Interviewer: The target is protein translation factor SUI1 homolog 1, from rosids, and the binder is a nanobody.

Target sequence: MSELDSQVPTAFDPFADANAEDSGAGTKEYVHIRVQQRNGRKSLTTVQGLKKEYSYTKILKDLKKEFCCNGTVVQDSELGQVIQLQGDQRKNVSTFLVQAGLVKKDNIKIHGF

Starting nanobody: EVQLVESGGGLVQPGGSLRLSCAASGFSSFNSYNIGWVRRAPGKGEELVAYFRSYRDSTDYADSVKGRFTISADISKNTAYLQMNSLRVEDTAVYYCAKKDYTFDYDTIHWGQGTLVTVSS

In silico complex, binder last:
């Protein structure tokens, strides 16, 4: 009965085809992470270009929880939904997006001051 | 240390139903609930039958199981489920849950030990 040999696959990546769905045929799409700082004002980190299919509010909720910062999702007429976070969160956000499987490292562009 | 433990397999007649569970532990706070079910029939390769993504309101099913299988998750318990209805003899396989973790340098896939589903009259 229980003697079926549970052979755990070792080299198989079952997610490869599903994760390749965003190949962007004919276009190159980047997620842009920017920081904005004004004289005497707190920094603001923006995240632009995440896929429309993602729940921006759920992503924002987890970002705020993980990095203990304020944030909001704003609608931009040209850029679509943009995530805004309090402070300079550039490294934190880029790491989070890669580790959550939302964006590949090569598709992130980080912009400085 | 990510650990995945499957349960719920067994012997069932064609047309019957089973519900598989995959309890997950050891995830970091960055990890999503991107969990899939992979099956291996005797003498055959691996097939991704269902894939759940936590930041999308979408699931992926193999064509062979669409309309019969449903994946779901209970995030508070770190548990994924596969409801299998209208089972057929060809669904006989060892079913594994799997989760992919991502880093900048490499990806790692975590596998459960598998649970056997036998569909036979």
């Amino acid at each position: 009965m229980s003697e079926l040999d549970s052979q755990v696959p070792t080299a198989f990546d079952p997610f490869a085809d599903a994760n390749a769905e965003d190949s962007g045929a004919g276009t190159k799409e980047y997620v842009h992470i920017r920081v904005q700082q004004r004289n005497g004002r707190k920094s603001l980190t923006t995240v632009q270009g995440l896929k429309k299919e993602y729940s921006y509010t759920k992503i924002l909720k987890d970002l705020k929880k993980e990095f203990c910062c304020n944030g909001t999702v704003v609608q931009d007429s040209e850029l679509g939904q943009v995530i805004q976070l309090q402070g300079d969160q550039r490294k934190n956000v880029s790491t989070f997006l890669v580790q959550a499987g939302l964006v590949k490292k090569d598709n992130i562009k980080i912009h400085g001051f | 240390e990510v650990q995945l433990v499957e349960s719920g397999g067994g012997l069932v007649q064609p047309g019957g139903s089973l519900r598989l569970s995959c309890a997950a532990s050891g995830f970091s706070s960055f990890n999503s609930y991107n969990i899939g079910w992979v099956r291996r029939a005797p003498g055959k390769g691996e097939e991704l039958v269902a894939y759940f993504r936590s930041y999308r309101d979408s699931t992926d099913y193999a064509d062979s199981v669409k309309g019969r299988f449903t994946i779901s998750a209970d995030i508070s318990k770190n548990t994924a489920y596969l409801q299998m209805n209208s089972l057929r003899v060809e669904d006989t396989a060892v079913y594994y849950c799997a989760k992919k973790d991502y880093t900048f340098d490499y990806d790692t896939i975590h596998w459960g030990q598998g649970t056997l589903v036998t569909v036979s009259s």

Where is the site?

Designer: It spans the target's N-terminal stretch, including Pro14 and Phe15, and a largely helical surface around Asp62 and Gln99. All structures and binding effects here are computed, not measured. Numbering is sequential along each chain. Each variant is compared with the parent, the best design so far.

Interviewer: What does R56L do in CDR2?

Designer: It scores level with the parent, which stays. Leucine gives up arginine's salt bridge to target Glu21 and hydrogen bond to Tyr54, but rests against target Glu53 and Tyr54. Those polar bonds appear dispensable.

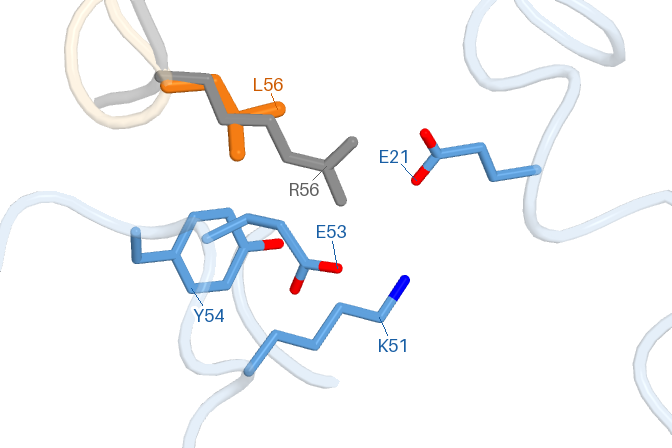
R56L near target Glu21, Glu53 and Tyr54, with the old side chain gray, the new one orange and target residues blue. The close-ups each come from a single predicted structure, whose polar contacts are dashed; only those that persist from model to model count as bonds in the text.

Interviewer: And S54R, in the same loop?

Designer: A large predicted gain, making this the new parent. Serine has no steady contact, whereas arginine forms a salt bridge with target Asp62 and a backbone hydrogen bond to Lys58. Reaching that acid probably explains the gain.

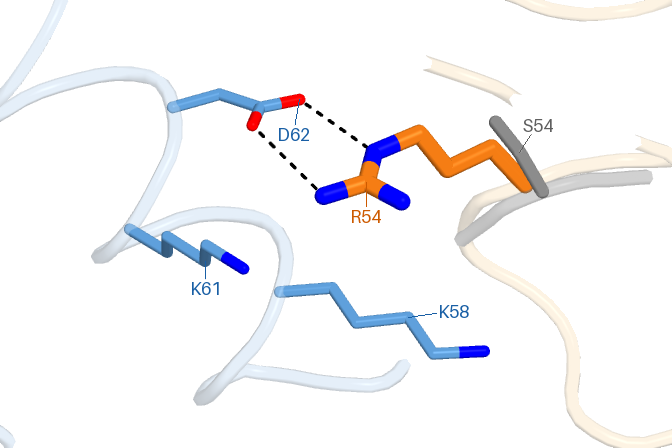
S54R beside target Lys58, Lys61 and Asp62.

Interviewer: How does N31H fare in CDR1?

Designer: It is predicted to be harmless, but isn't kept. Asparagine grazes target Gln99, while histidine settles against target Ala100, with no evident net benefit.

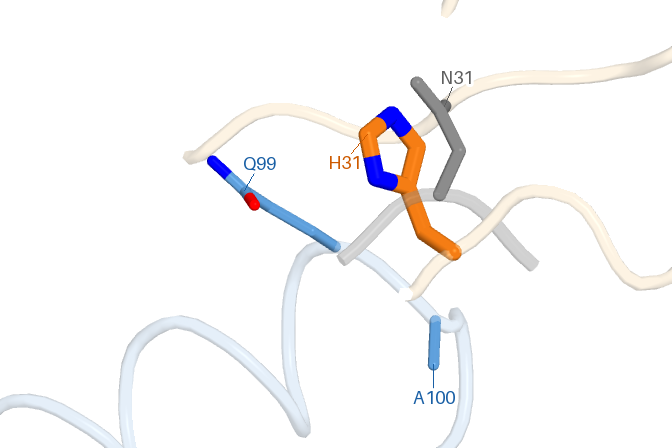
N31H with target Gln99 and Ala100.

Interviewer: What about R56G?

Designer: It scores below the parent. Glycine loses the salt bridges to target Glu21 and Asp22 and hardly reaches Glu53 or Tyr54. Since leucine is tolerated, lost packing or a looser backbone is a likelier cause than lost charge.

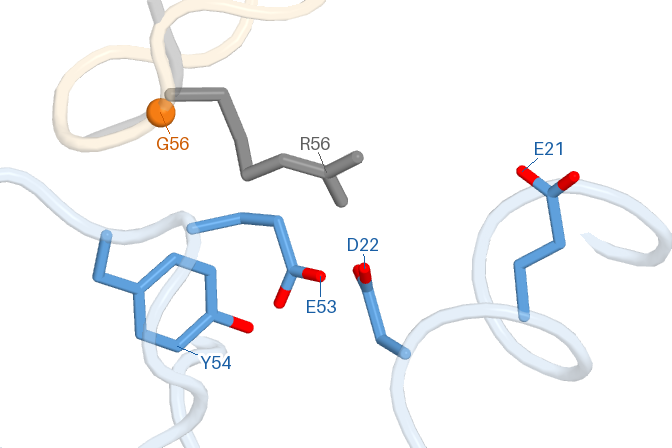
R56G with target Glu21, Asp22, Glu53 and Tyr54.

Interviewer: What happens with D101T in CDR3?

Designer: It is expected to help and is carried forward. Neither residue holds a target contact, so the effect seems indirect. Elsewhere, binder Asp57 gains a salt bridge to target Lys58 while other polar contacts disappear, leaving no clear explanation.

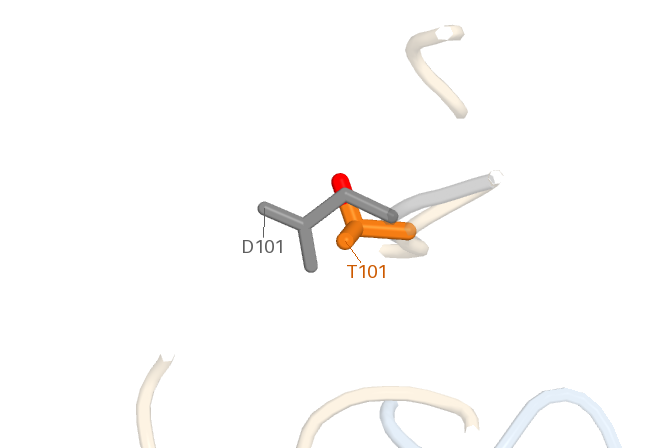
D101T, with no target residue close enough to draw.

Interviewer: And R56Y in CDR2?

Designer: The prediction is essentially unchanged, so arginine stays. Tyrosine lies against target Glu53 and Tyr54, much as leucine does. This position seems to need some bulk more than a particular charge.

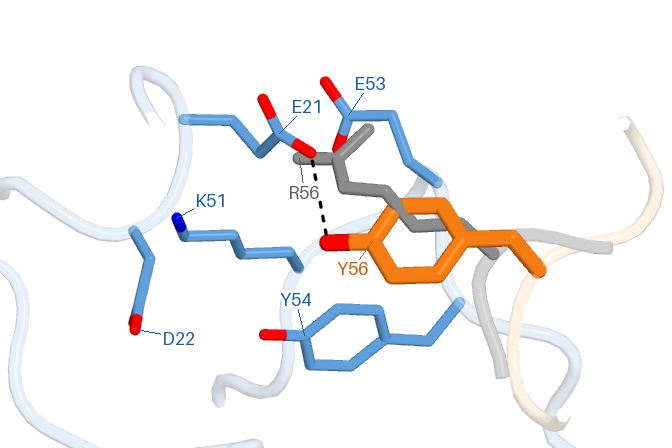
R56Y near target Lys51, Glu53 and Tyr54.

Interviewer: What does the reversal R54S do?

Designer: It scores far below the parent. Serine loses the salt bridge to target Asp62 and only brushes Lys58, supporting the idea that binder Arg54 contributes both reach and charge.

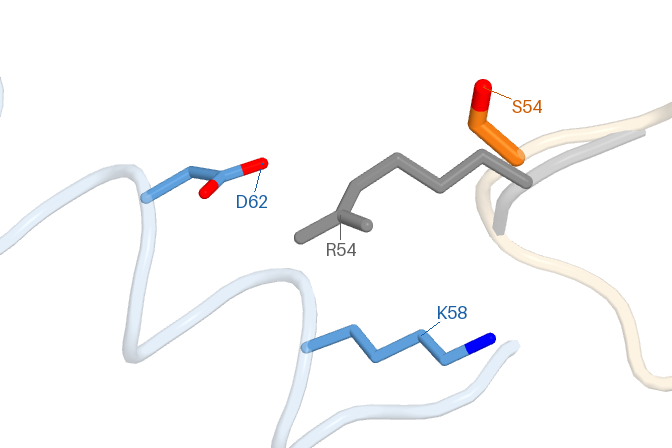
R54S beside target Lys58 and Asp62.

Interviewer: How about K100H in CDR3?

Designer: It is expected to hurt. Histidine keeps the contact with target Phe15 but loses lysine's salt bridge to Asp13. Being shorter and mostly neutral, it is probably a poorer partner for that acid.

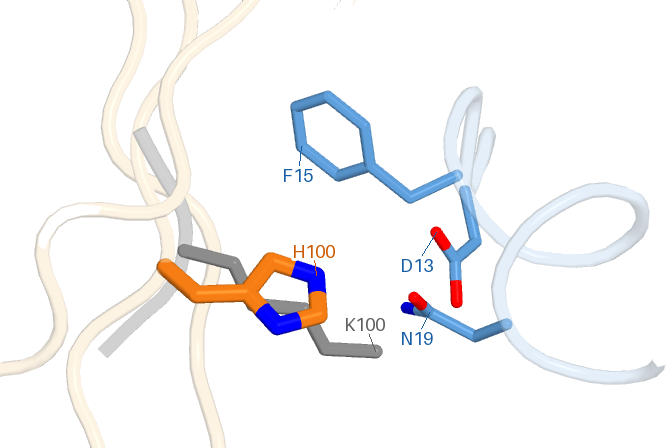
K100H with target Asp13, Phe15 and Asn19.

Interviewer: And F30H in CDR1?

Designer: It scores about the same, and the parent stays. Phenylalanine nestles against target Glu66, Phe67, Thr95, Phe96 and Gln99. Histidine loses touch with Phe67 and Thr95 but hydrogen-bonds to Glu66 and Gln99, which may compensate.

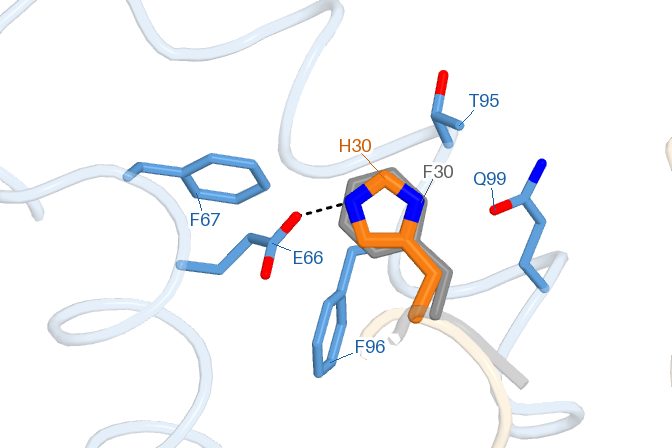
F30H among target Glu66, Phe67, Thr95, Phe96 and Gln99.

Interviewer: What does K99W do in CDR3?

Designer: It scores above the parent and replaces it. Both side chains only skim target Phe15, so direct contact doesn't explain this. Tryptophan may reposition its neighbors: among other shifts, binder Val38, Lys100 and Trp111 gain contacts with target Phe12, Asn19 and Thr10, respectively.

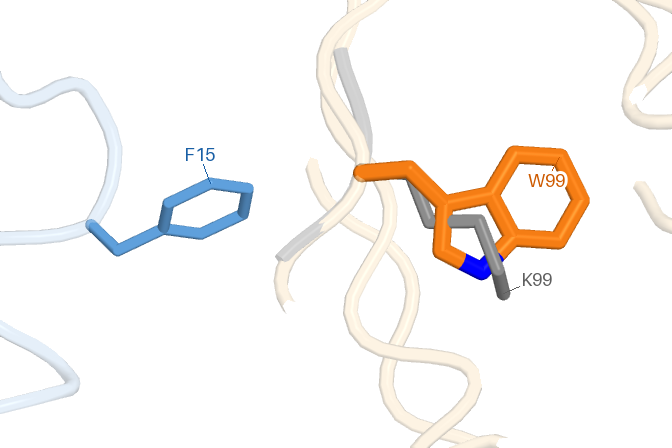
K99W near target Phe15.

Interviewer: And T108I, further along that loop?

Designer: There is no appreciable predicted change, so threonine stays. Neither residue steadily engages the target, and the added hydrophobic surface has no obvious partner there.

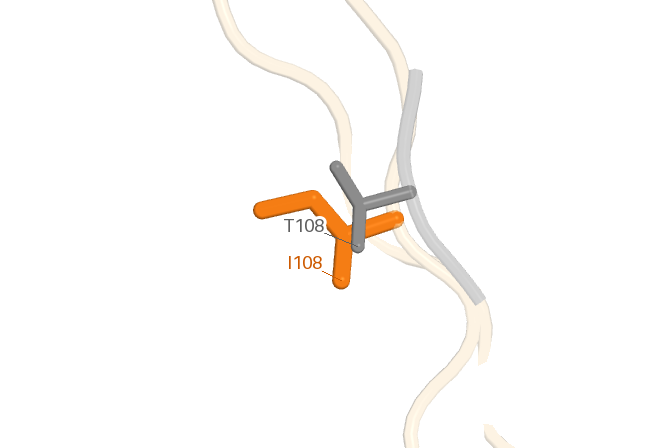
T108I, with no target residue within drawing range.

Interviewer: What about Y55K in CDR2?

Designer: A large predicted loss. Tyrosine fits among target Lys58, Ile59, Ala100 and Leu102 and hydrogen-bonds to Asp62. The variant cannot be placed reliably, so its contacts are unknown, but a flexible, charged chain plausibly suits this partly hydrophobic spot poorly.

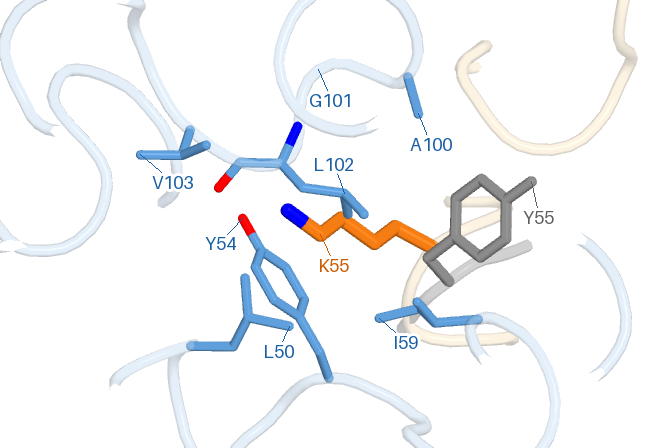
Y55K, laid onto the parent's pose, near target Tyr54, Ile59, Ala100 and Leu102.

Interviewer: How does F104P fare in CDR3?

Designer: The variant is expected to be a weaker binder. Phenylalanine covers target Thr95, Val98 and Lys105, while proline reaches only Lys105. Reduced packing is the likely cost, and proline may also constrain the loop.

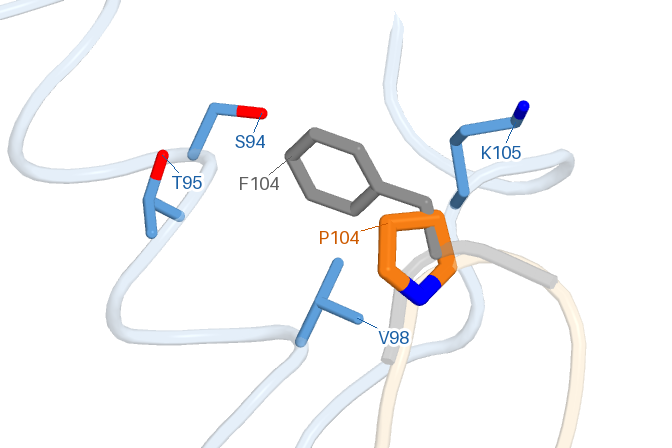
F104P with target Thr95, Val98 and Lys105.

Interviewer: And F30D in CDR1?

Designer: It is predicted to be very harmful. Aspartate keeps none of the ring's steady contacts. Unlike histidine, it offers no aromatic surface, and its charge may be repelled by target Glu66.

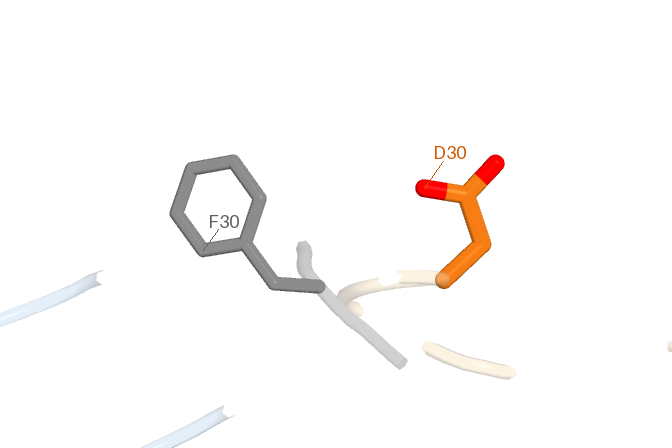
F30D, with the parent laid onto the new pose and no target residue close enough to draw.

Interviewer: What happens with S32F nearby?

Designer: A predicted loss. Serine sits against target Ala100, whereas phenylalanine finds no lasting contact, and binder Phe30 loses some of its packing. The ring may be too bulky for the loop's original seating.

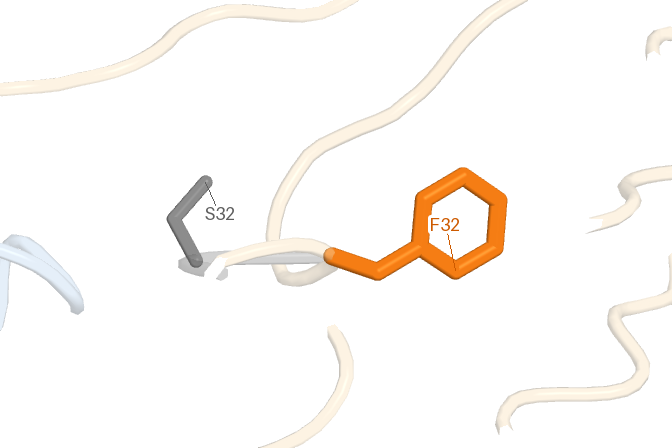
S32F, with the parent overlaid on the new pose and no target residue in drawing range.

Interviewer: How about Y55W in CDR2?

Designer: It scores far below the parent, and its placement is too uncertain to assign contacts. Aromatic character alone seems insufficient: tryptophan is larger and lacks the hydroxyl that tyrosine can offer target Asp62.

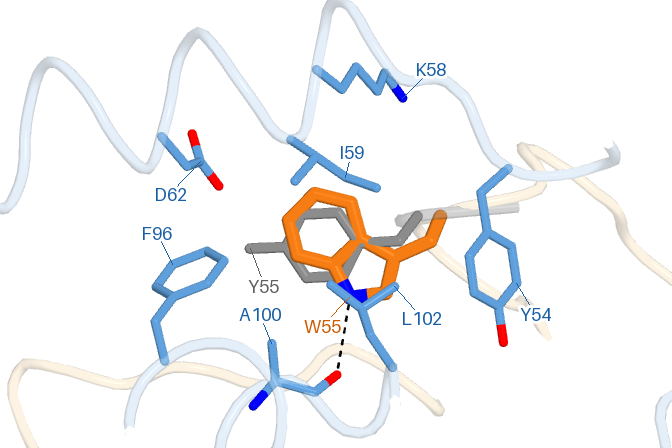
Y55W among target Lys58, Ile59, Asp62 and Leu102.

Interviewer: And Y102Q in CDR3?

Designer: That is expected to be a much weaker binder. Tyrosine lies against target Gln99 and Gly101, while glutamine only grazes that area. A broad, flat ring probably covers it better.

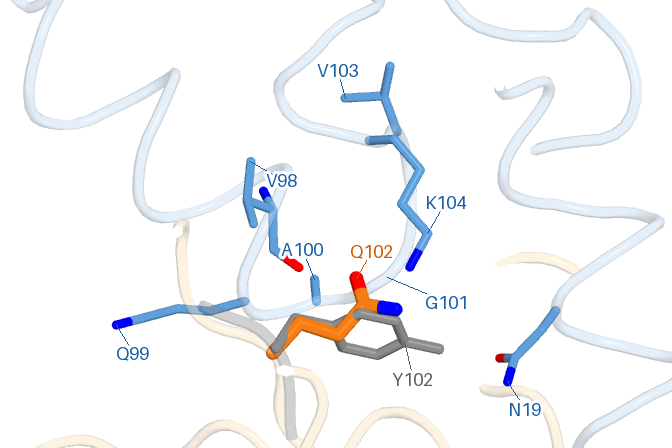
Y102Q near target Val98, Gln99, Gly101 and Lys104.

Interviewer: What does N31D do in CDR1?

Designer: It brings a large predicted loss. Both residues make only glancing contact with target Gln99, so local contacts explain little. Since histidine is tolerated, the negative charge may be responsible. Farther away, binder Arg53 loses its salt bridge to target Glu21.

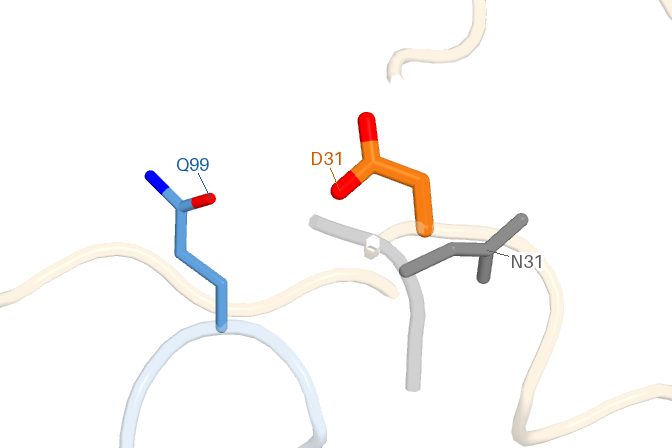
N31D beside target Gln99.

Interviewer: And W99Y in CDR3?

Designer: It is expected to hurt greatly. Tyrosine, like tryptophan, scarcely meets target Phe15, but binder Phe30 loses contact with target Glu66, Phe67 and Thr95. Tryptophan may support the loops in a way neither tyrosine nor lysine matches.

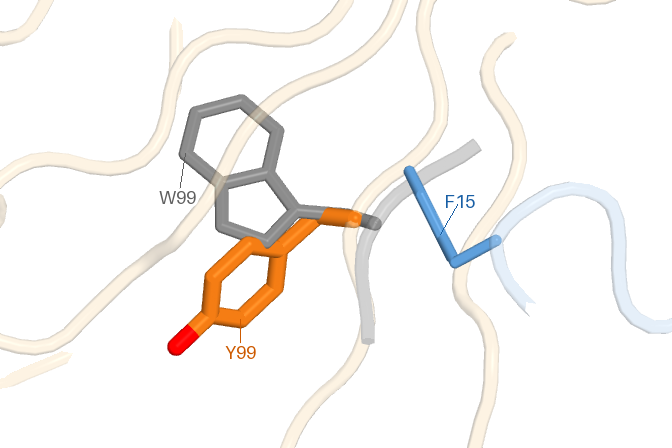
W99Y near target Phe15.

Interviewer: Which design comes out best overall?

Designer: The one carrying S54R, D101T and K99W. It scores far above the start, and its interface is predicted with confidence.

Final sequence: EVQLVESGGGLVQPGGSLRLSCAASGFSSFNSYNIGWVRRAPGKGEELVAYFRRYRDSTDYADSVKGRFTISADISKNTAYLQMNSLRVEDTAVYYCAWKTYTFDYDTIHWGQGTLVTVSS

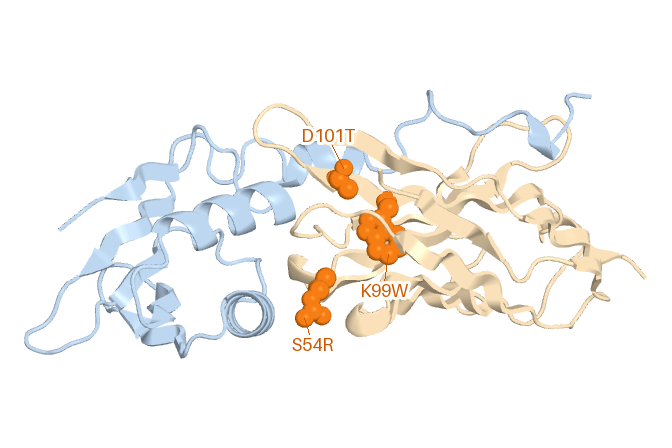
The whole final complex, with the target pale blue, the binder pale orange and the side chains changed by S54R, D101T and K99W as orange spheres.

Interviewer: What does this target want from a binder?

Designer: The predictions favor binder Arg54 and Tyr55 against the target's Lys58 to Asp62 region, pairing a salt bridge with a hydrogen-bonding ring. Around target Thr95 to Gly101, they favor rings on the binder: phenylalanine or histidine at 30, Tyr102 and Phe104. Binder Lys100 suits the polar groups around target Phe15, while framework residues such as Trp111 cover the N-terminal stretch, though no edit tests them.

Elsewhere on the binder, the predictions favor a small Ser32, enough side chain at 56 to reach target Tyr54, and Trp99 and Thr101, which seem to act indirectly. They argue against aspartate at 30 or 31, phenylalanine at 32, glycine at 56, and removing the aromatic rings at 102 or 104. Even swapping one aromatic for another, as at 55 and 99, can bring a large predicted loss.